# Shaping a minibinder against a DUF4384 protein

The starting design is a 63-residue minibinder that lays its third strand alongside a strand of its target, a DUF4384 domain-containing protein from Flavobacterium.

Target sequence: MKIKGLLAITALFAMSVANAQQQTYINQSGGLGYMYTKKAESQPATGSQYYIESFNAAKIDDSKEITLVRYNANSDEMELKIHEEIVVLEPKDNMLIKLVNKKANYTFVQYLNKDNVASQNYLVLISDNSNLRIFKRERIKFIPEEEAKGGYDKYKPARYKKQSPEYYIQLDNGSIVYMPTSRKKIMKLIPGKGKEIKAFMKENRIKTSRDKDLNKLGNFMSTLL

Starting design: ENIQIIHVIVRYRGEDRPFSVLRLGDGYRPIRKPGDREQPELNRSLSPDDVRRVKAAAREAAA

Predicted complex (target, then binder):
């Protein structure tokens, strides 16, 4: 039993190592191109694929079991660490992942992005009311290295760059849609309640780029529905 | 323990292929290795039927 189980695990590790080897070789193939062109110094990518670098304890949906999770904002994948092995969880619509230390709650949901295109990604729950939810989309983009145009001073190594956050809102049982950032548009989100929303945002100095402020705003707006 | 990784071989698109499943208490959830990709013509999400078959195989293997 252990020997057969070990062989199966070894085969999966070998395939994973071969996959990682192929990815490394592809990067080295780009490096081989550099070798033939005698390019300027090539440096490893900077930055991080993660907003939260550490693995943190979490509960998935209604499971009582605690696992270690880490959100990869570059690949839009939830990584799990199980017995020192890192794996990727296959997502399910409306799946909820709640960090035990409450650093974040993630949900995998269908939504309309800011271009009104149907999408499905992990979003961070910012405000969670039965009749109103606000979400945050965290993204990290890989930016390839840039060669100097005739001068070494302009070489730029590859990097992972945090993108500006996008916020999304769901009212009652409606679709999750892009949350506007302007006060005027936010006032129109609940018909007939624009004055109340304006007054709240002014009194509380709400900044639509701050998670804590949007939490307060969402919780207030839920009382108007 | 109630948390374990179960490896199964399931027929997928006419070929026997390995899959990994996380047992999480009473639930079974598909997992994959980081960077694991199917061939370009197979570069699609698993269908619900595929997921059901993989979960069923894992449940049998754990029994």
């Amino acid at each position: 039993m252990k020997i057969k189980g070990l062989l199966a695990i070894t085969a999966l590790f070998a395939m994973s190592v071969a996959n990682a080897q192929q990815q490394t070789y592809i990067n080295q193939s780009g490096g081989l191109g550099y070798m033939y062109t005698k390019k300027a110094e090539s440096q490893p990518a900077t930055g991080s694929q993660y907003y939260i670098e550490s693995f943190n304890a979490a509960k998935i949906d209604d499971s009582k079991e605690i696992t270690l999770v880490r959100y990869n904002a570059n690949s839009d994948e939830m990584e799990l660490k199980i017995h020192e092995e890192i794996v990727v969880l296959e997502p399910k619509d409306n799946m909820l992942i709640k960090l035990v230390n409450k650093k974040a709650n993630y949900t995998f949901v269908q939504y309309l992005n800011k271009d009104n295109v149907a999408s499905q990604n992990y979003l961070v729950l910012i405000s969670d009311n039965s009749n109103l939810r606000i979400f945050k989309r965290e993204r990290i983009k890989f930016i390839p290295e840039e060669e100097a145009k005739g001068g070494y001073d302009k070489y730029k190594p590859a990097r992972y760059k945090k993108q500006s956050p996008e916020y999304y809102i769901q009212l009652d049982n409606g679709s999750i849609v892009y949350m506007p950032t302007s006060r005027k548009k936010i006032m129109k989100l609940i018909p007939g309640k624009g004055k109340e929303i304006k007054a709240f945002m002014k009194e509380n100095r709400i900044k639509t780029s701050r998670d804590k402020d949007l939490n307060k705003l969402g919780n207030f707006m839920s009382t108007l529905l | 323990e109630n948390i374990q990784i179960i490896h199964v071989i399931v027929r997928y698109r006419g070929e026997d292929r390995p899959f990994s499943v996380l047992r999480l208490g009473d639930g079974y959830r598909p997992i994959r290795k980081p960077g694991d990709r199917e061939q370009p013509e197979l570069n699609r999400s698993l269908s619900p039927d595929d997921v059901r078959r993989v979960k069923a195989a894992a449940r049998e293997a754990a029994a």

Binder Pro30 and Arg32 form backbone hydrogen bonds with target Glu90 and Val88, while binder Ile31 rests against target Val87, Val88 and Leu89. The binder's Ile3, Ile5 and Leu22 gather around target Ile82.

All structures and effects here are computed, and none is confirmed by experiment. Each variant is compared with the parent sequence, the best design so far. Residues belong to the binder unless marked as the target's.

## The third strand and its flanking loops

P34F with D36T is predicted to be far worse than the parent sequence. Phe34 keeps proline's contacts with target Ile86 and Val88, trades target Val87 for Glu79 and adds a backbone hydrogen bond, but the pose shifts. Position 36 makes no lasting contact either way.

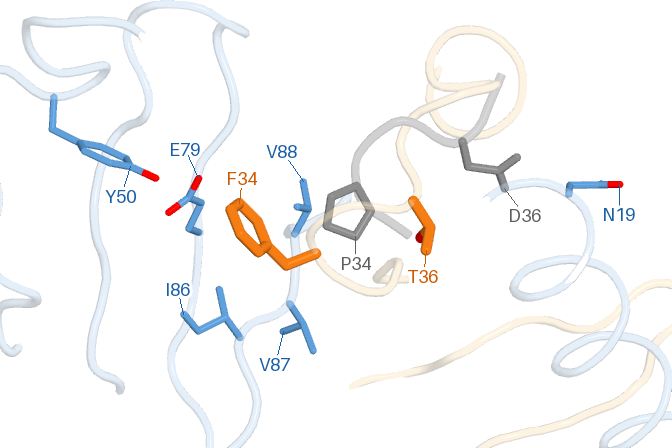
P34F and D36T near target Glu79, Ile86 and Val88, with old side chains gray, new ones orange and target residues blue. Only one of the repeated predictions is pictured each time, with dashes for its possible hydrogen bonds; only those that persist from model to model count as bonds in the text.

For H7Y, G25Y and R32F together, the computed call is strongly unfavorable, and the binder cannot be placed reliably. His7 and Gly25 only graze the target in the parent. Phenylalanine cannot replace Arg32's salt bridges to target Glu77 and Glu90, though any of the edits could be responsible.

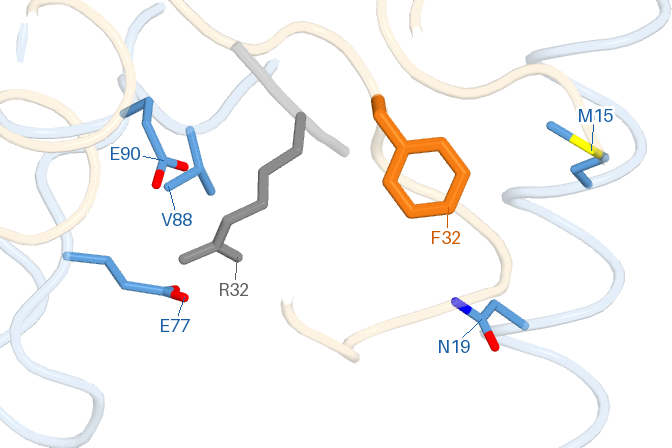
R32F overlaid on the parent's pose, near target Glu77, Val88 and Glu90.

The G27E, R29F variant gains predicted affinity and becomes the parent sequence. Replacing Arg29 gives up a salt bridge to target Asp61 but removes a positive charge near target Lys92. In a shifted pose, Phe29 lies against target Ile60, Leu89 and now Met95, a patch that probably prefers a nonpolar partner. Glu27 adds contact with target Ser63 and may share the credit.

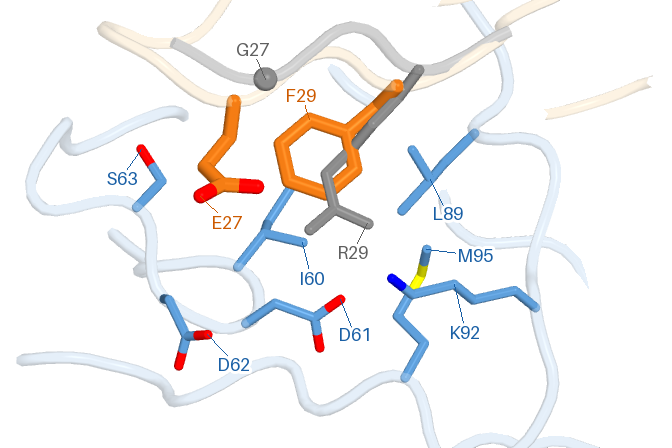
G27E and R29F among target Ile60, Asp61, Ser63, Leu89 and Met95.

## The second strand

Following L24D and L42Y, the binder is expected to bind far more weakly. Leu24 nestles against target Ile60, Glu65 and Thr67. Aspartate hydrogen-bonds to target Ser63 and Thr67 but leaves target Ile60, suggesting that polar bonds substitute poorly for hydrophobic cover here. Position 42 loses only a glancing contact.

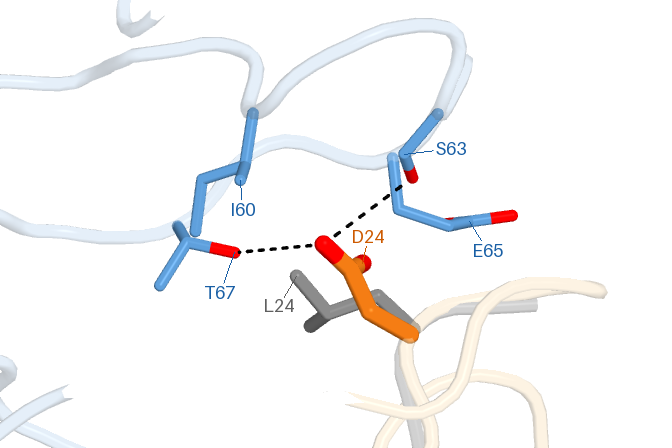
L24D beside target Ile60, Ser63, Glu65 and Thr67.

I5L with L24F appears to impair modelled binding severely. Leu5 loses isoleucine's contact with target Ile82, and Phe24 trades target Glu65 for Ser63 as the pose moves. Both edits remain hydrophobic, so shape is the likelier problem.

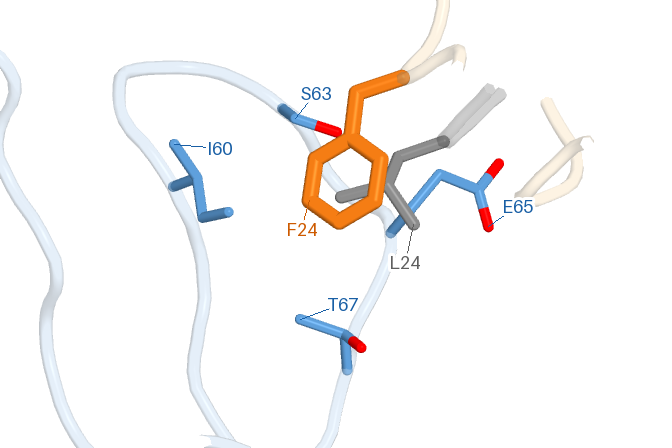
L24F beside target Ile60, Ser63, Glu65 and Thr67.

## Along the paired strands

After F29I and R32Y, the predicted interface is more stable, and both edits are carried forward. Ile29 still touches target Ile60 and Leu89, though no longer Asp61 or Met95. Tyr32 keeps the backbone bond to target Val88 and replaces the salt bridges with a hydrogen bond and packing against target Glu77. Either edit could supply the gain.

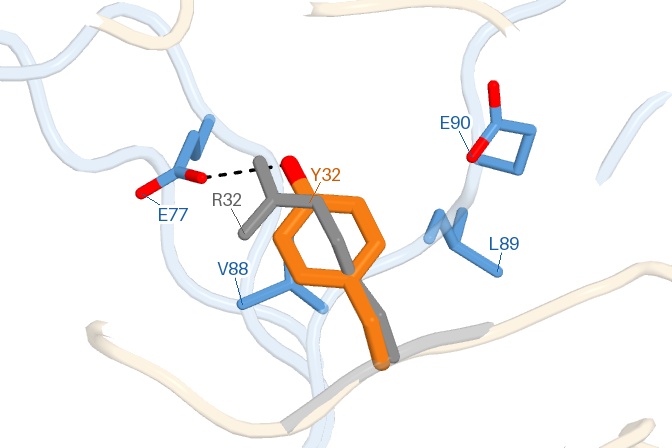
R32Y near target Glu77, Val88 and Glu90.

E27G with Y32R is computed to be worse than this new parent sequence. Arg32 recovers its salt bridges, but Gly27 leaves target Ser63. Leu24 and Asn2 also lose their hydrogen bonds to target Ser63 and Glu65, so flexible glycine may loosen this end of the interface.

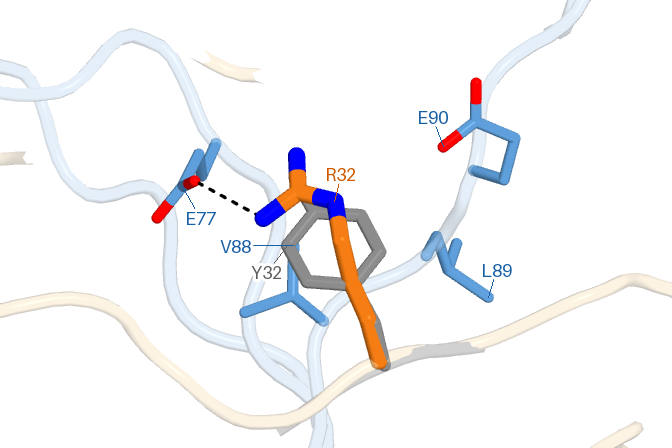
Y32R near target Glu77, Val88 and Glu90.

## The helix and neighboring strands

For R44S with S45R, the prediction is unfavorable. Arg44 forms a salt bridge with target Asp76 and leans on target Pro91 and Phe108. The short serine loses all of this, and Arg45 recovers only the contact with target Phe108, apparently too little to compensate.

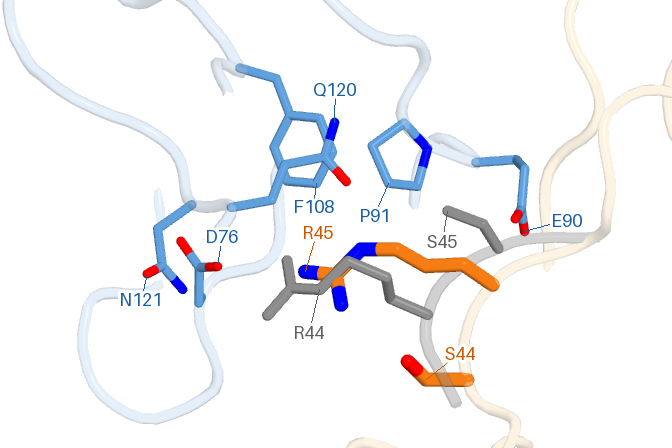
R44S and S45R near target Asp76, Pro91 and Phe108.

The I29N, L46M variant loses predicted affinity. Met46 preserves leucine's backbone bond and packing with target Glu90, whereas Asn29 retains target Leu89 but loses Ile60. A polar amide on that hydrophobic patch is the more plausible cause.

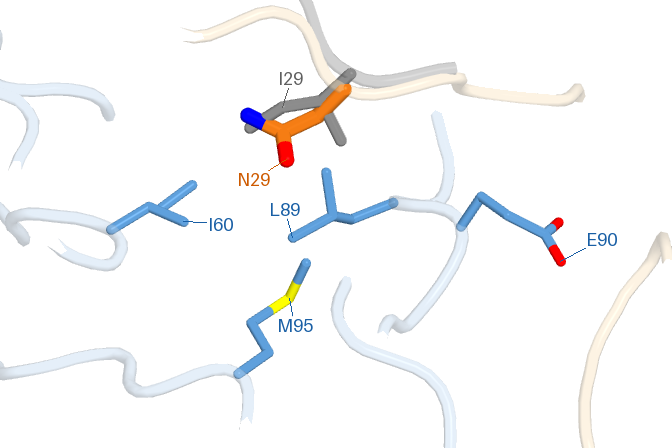
I29N near target Ile60, Leu89 and Met95.

Following R37D and L46A, modelled binding is weaker. Reversing the charge at 37 removes a salt bridge to target Glu90, and Ala46 loses its hold on the same residue. New backbone bonds from Leu42 and Asn43 to that glutamate seem not to repay the loss.

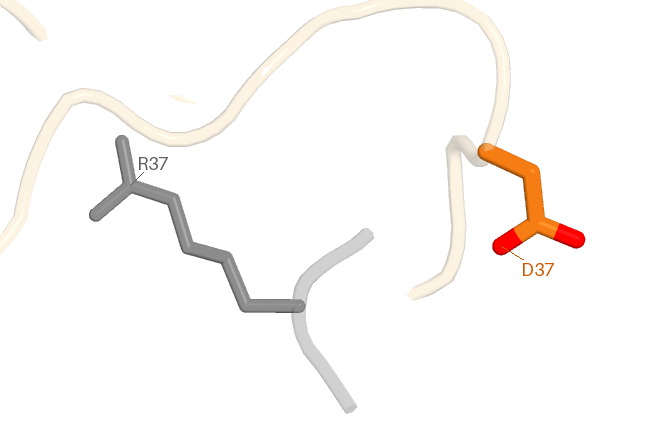
R37D with the parent overlaid on the new pose and no target residue close enough to draw.

Together, L24T, P34Y and L46N appear to impair predicted binding greatly. No dependable pose emerges, so the new contacts are unknown. The edits disturb several packing sites at once: Leu24 on target Ile60, Pro34 on target Ile86 and Val88, and Leu46 on target Glu90.

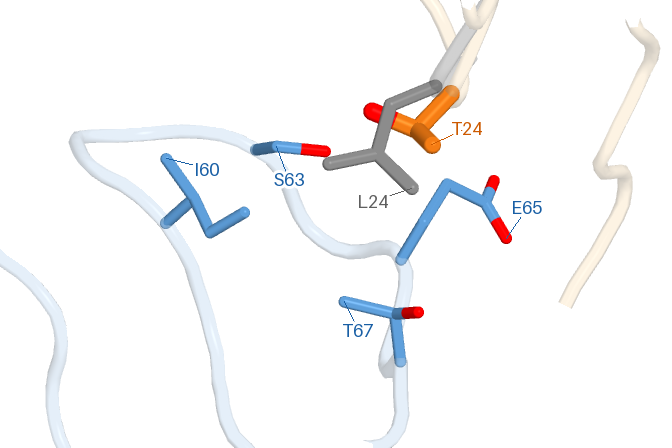
L24T overlaid on the parent's pose, near target Ile60, Glu65 and Thr67.

After L24I and R44K, the modelled interface is far less stable. Ile24, branched closer to the backbone, loses target Ile60 and the backbone bond to target Ser63. Lys44 keeps arginine's charge but none of its contacts. Even conservative substitutions can evidently disrupt a fit.

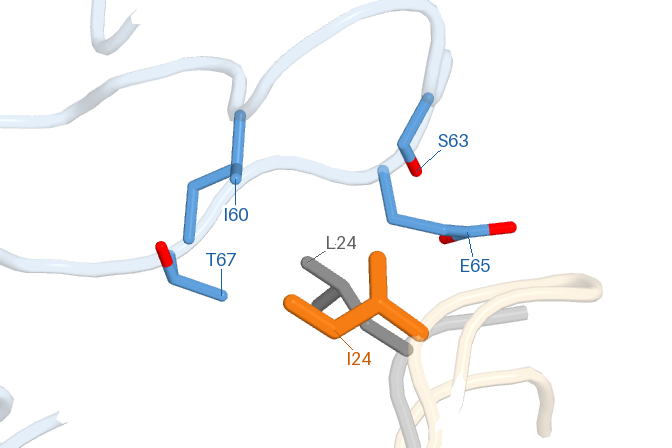
L24I beside target Ile60, Ser63, Glu65 and Thr67.

## Prolines around the third strand

P34N with P40E is predicted to be far worse than the parent sequence. Asn34 adds a backbone bond to target Ile86, but Glu40 puts a negative charge near target Glu77, against which proline had rested. The pose shifts, and Tyr32 stops packing on that glutamate. Repulsion and lost proline rigidity may both contribute.

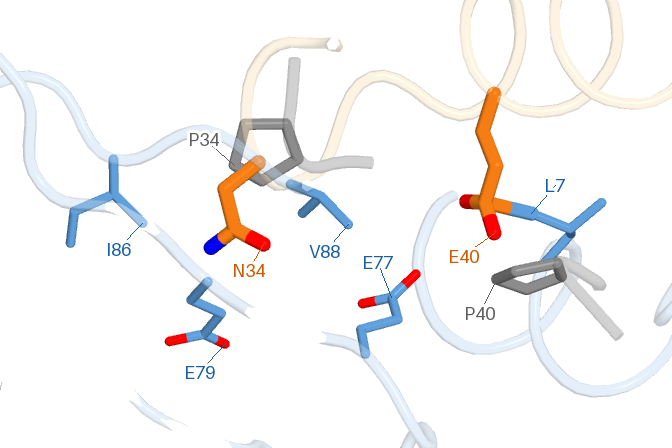
P34N and P40E near target Glu77, Ile86 and Val88, with the parent overlaid on the new pose.

For N2D, P30Q and S45L, the computed verdict is strongly unfavorable, with no trustworthy placement of the binder. In the parent, Asn2 hydrogen-bonds to target Glu65, Pro30 pairs with target Glu90, and Ser45 only brushes it. Asp2 might repel target Glu65, but the cause is unresolved.

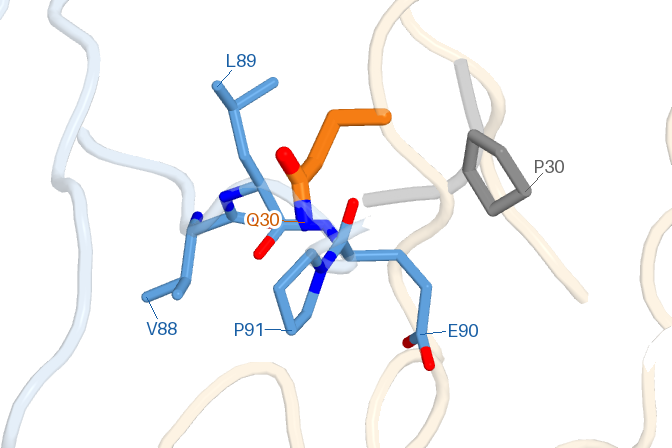
P30Q overlaid on the parent's pose, near target Leu89, Glu90 and Pro91.

The P30L, Y32R, P40R variant gains predicted affinity and becomes the parent sequence. Leu30 keeps the backbone bond to target Glu90, Arg32 again forms salt bridges with target Glu77 and Glu90, and Arg40 gives up proline's contact with target Glu77. As the pose shifts, Ile29 reaches target Met95 and Asn43 hydrogen-bonds to target Glu90, though Arg44 and Leu46 lose some packing. Added positive charge plausibly suits this acidic surface, but no edit is isolated.

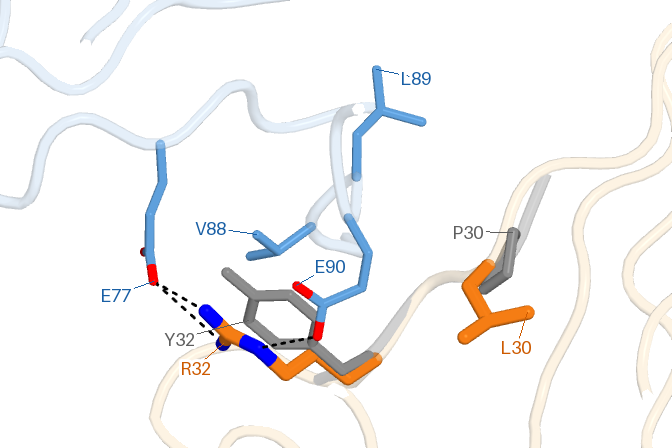
Y32R and P30L near target Glu77, Val88 and Glu90.

## The first strand and amino terminus

Following I9T and Y12H, the binder is expected to bind about as strongly as before, and the parent sequence stays. Neither position engages the target steadily before or after, which probably explains the tolerance.

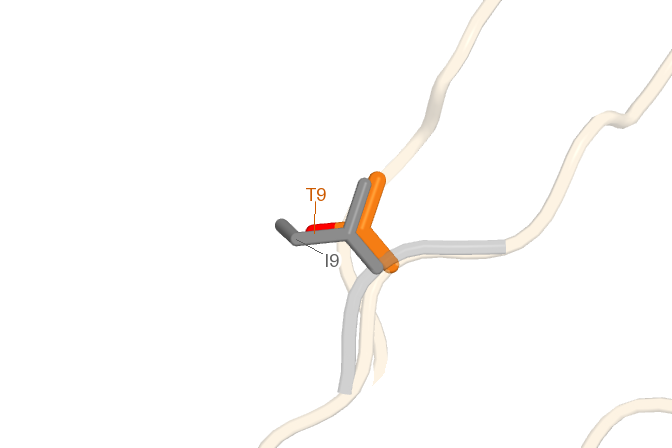
I9T, with no target residue close enough to draw.

E1M, N2S and E27P appear to have little effect on predicted binding and are not kept. Met1 loses a faint contact with target His83, Ser2 preserves the hydrogen bond to target Glu65, and Pro27 settles against target Ser63, which glutamate only skims.

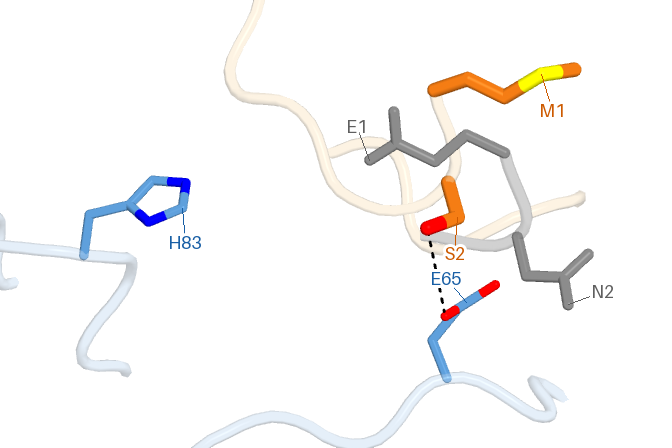
E1M and N2S near target Glu65 and His83.

After E1M and N2S alone, the modelled interface is about as stable as before, and the parent sequence stands. Met1 now rests on target Glu65 while Ser2 loses the hydrogen bond to it, perhaps an even trade. Comparison with the previous variant suggests that E27P matters little.

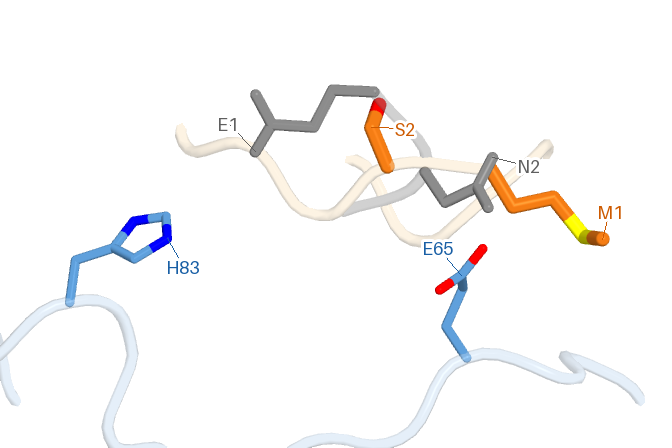
E1M and N2S beside target Glu65 and His83.

## What this target wants

The best design carries G27E, R29I, P30L and P40R. It is predicted to be far better than the start, with a confidently modelled interface.

Final sequence: ENIQIIHVIVRYRGEDRPFSVLRLGDEYILIRKPGDREQRELNRSLSPDDVRRVKAAAREAAA

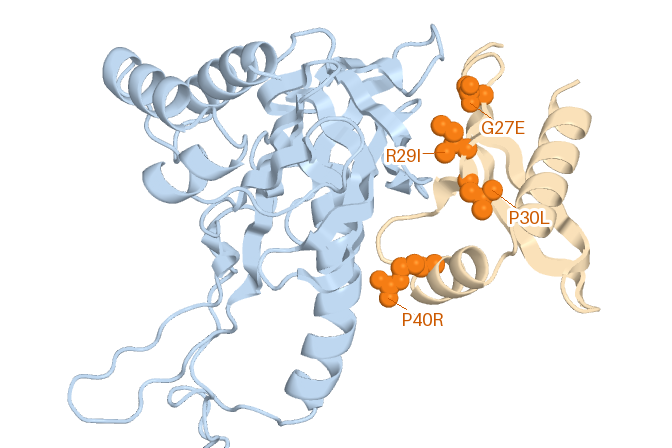
The final complex, with the target pale blue, the binder pale orange and side chains that differ from the start as orange spheres.

The predictions favor a strand whose positions 30 and 32 pair through the backbone with target Glu90 and Val88, flanked by hydrophobic side chains. Ile31 covers target Val87 to Leu89, a nonpolar residue at 29 meets target Leu89 and Met95, and Ile3, Ile5 and Leu22 surround target Ile82. Target Glu77 and Glu90 suit positive or hydrogen-bonding partners, such as arginine or tyrosine at 32 and Asn43.

They also favor keeping Leu24 and Pro34, since every variant replacing either fares far worse, although always alongside other edits. With the same caution, they argue against glycine at 27, a polar residue at 29, acidic residues at 37 or 40, and replacing Arg44.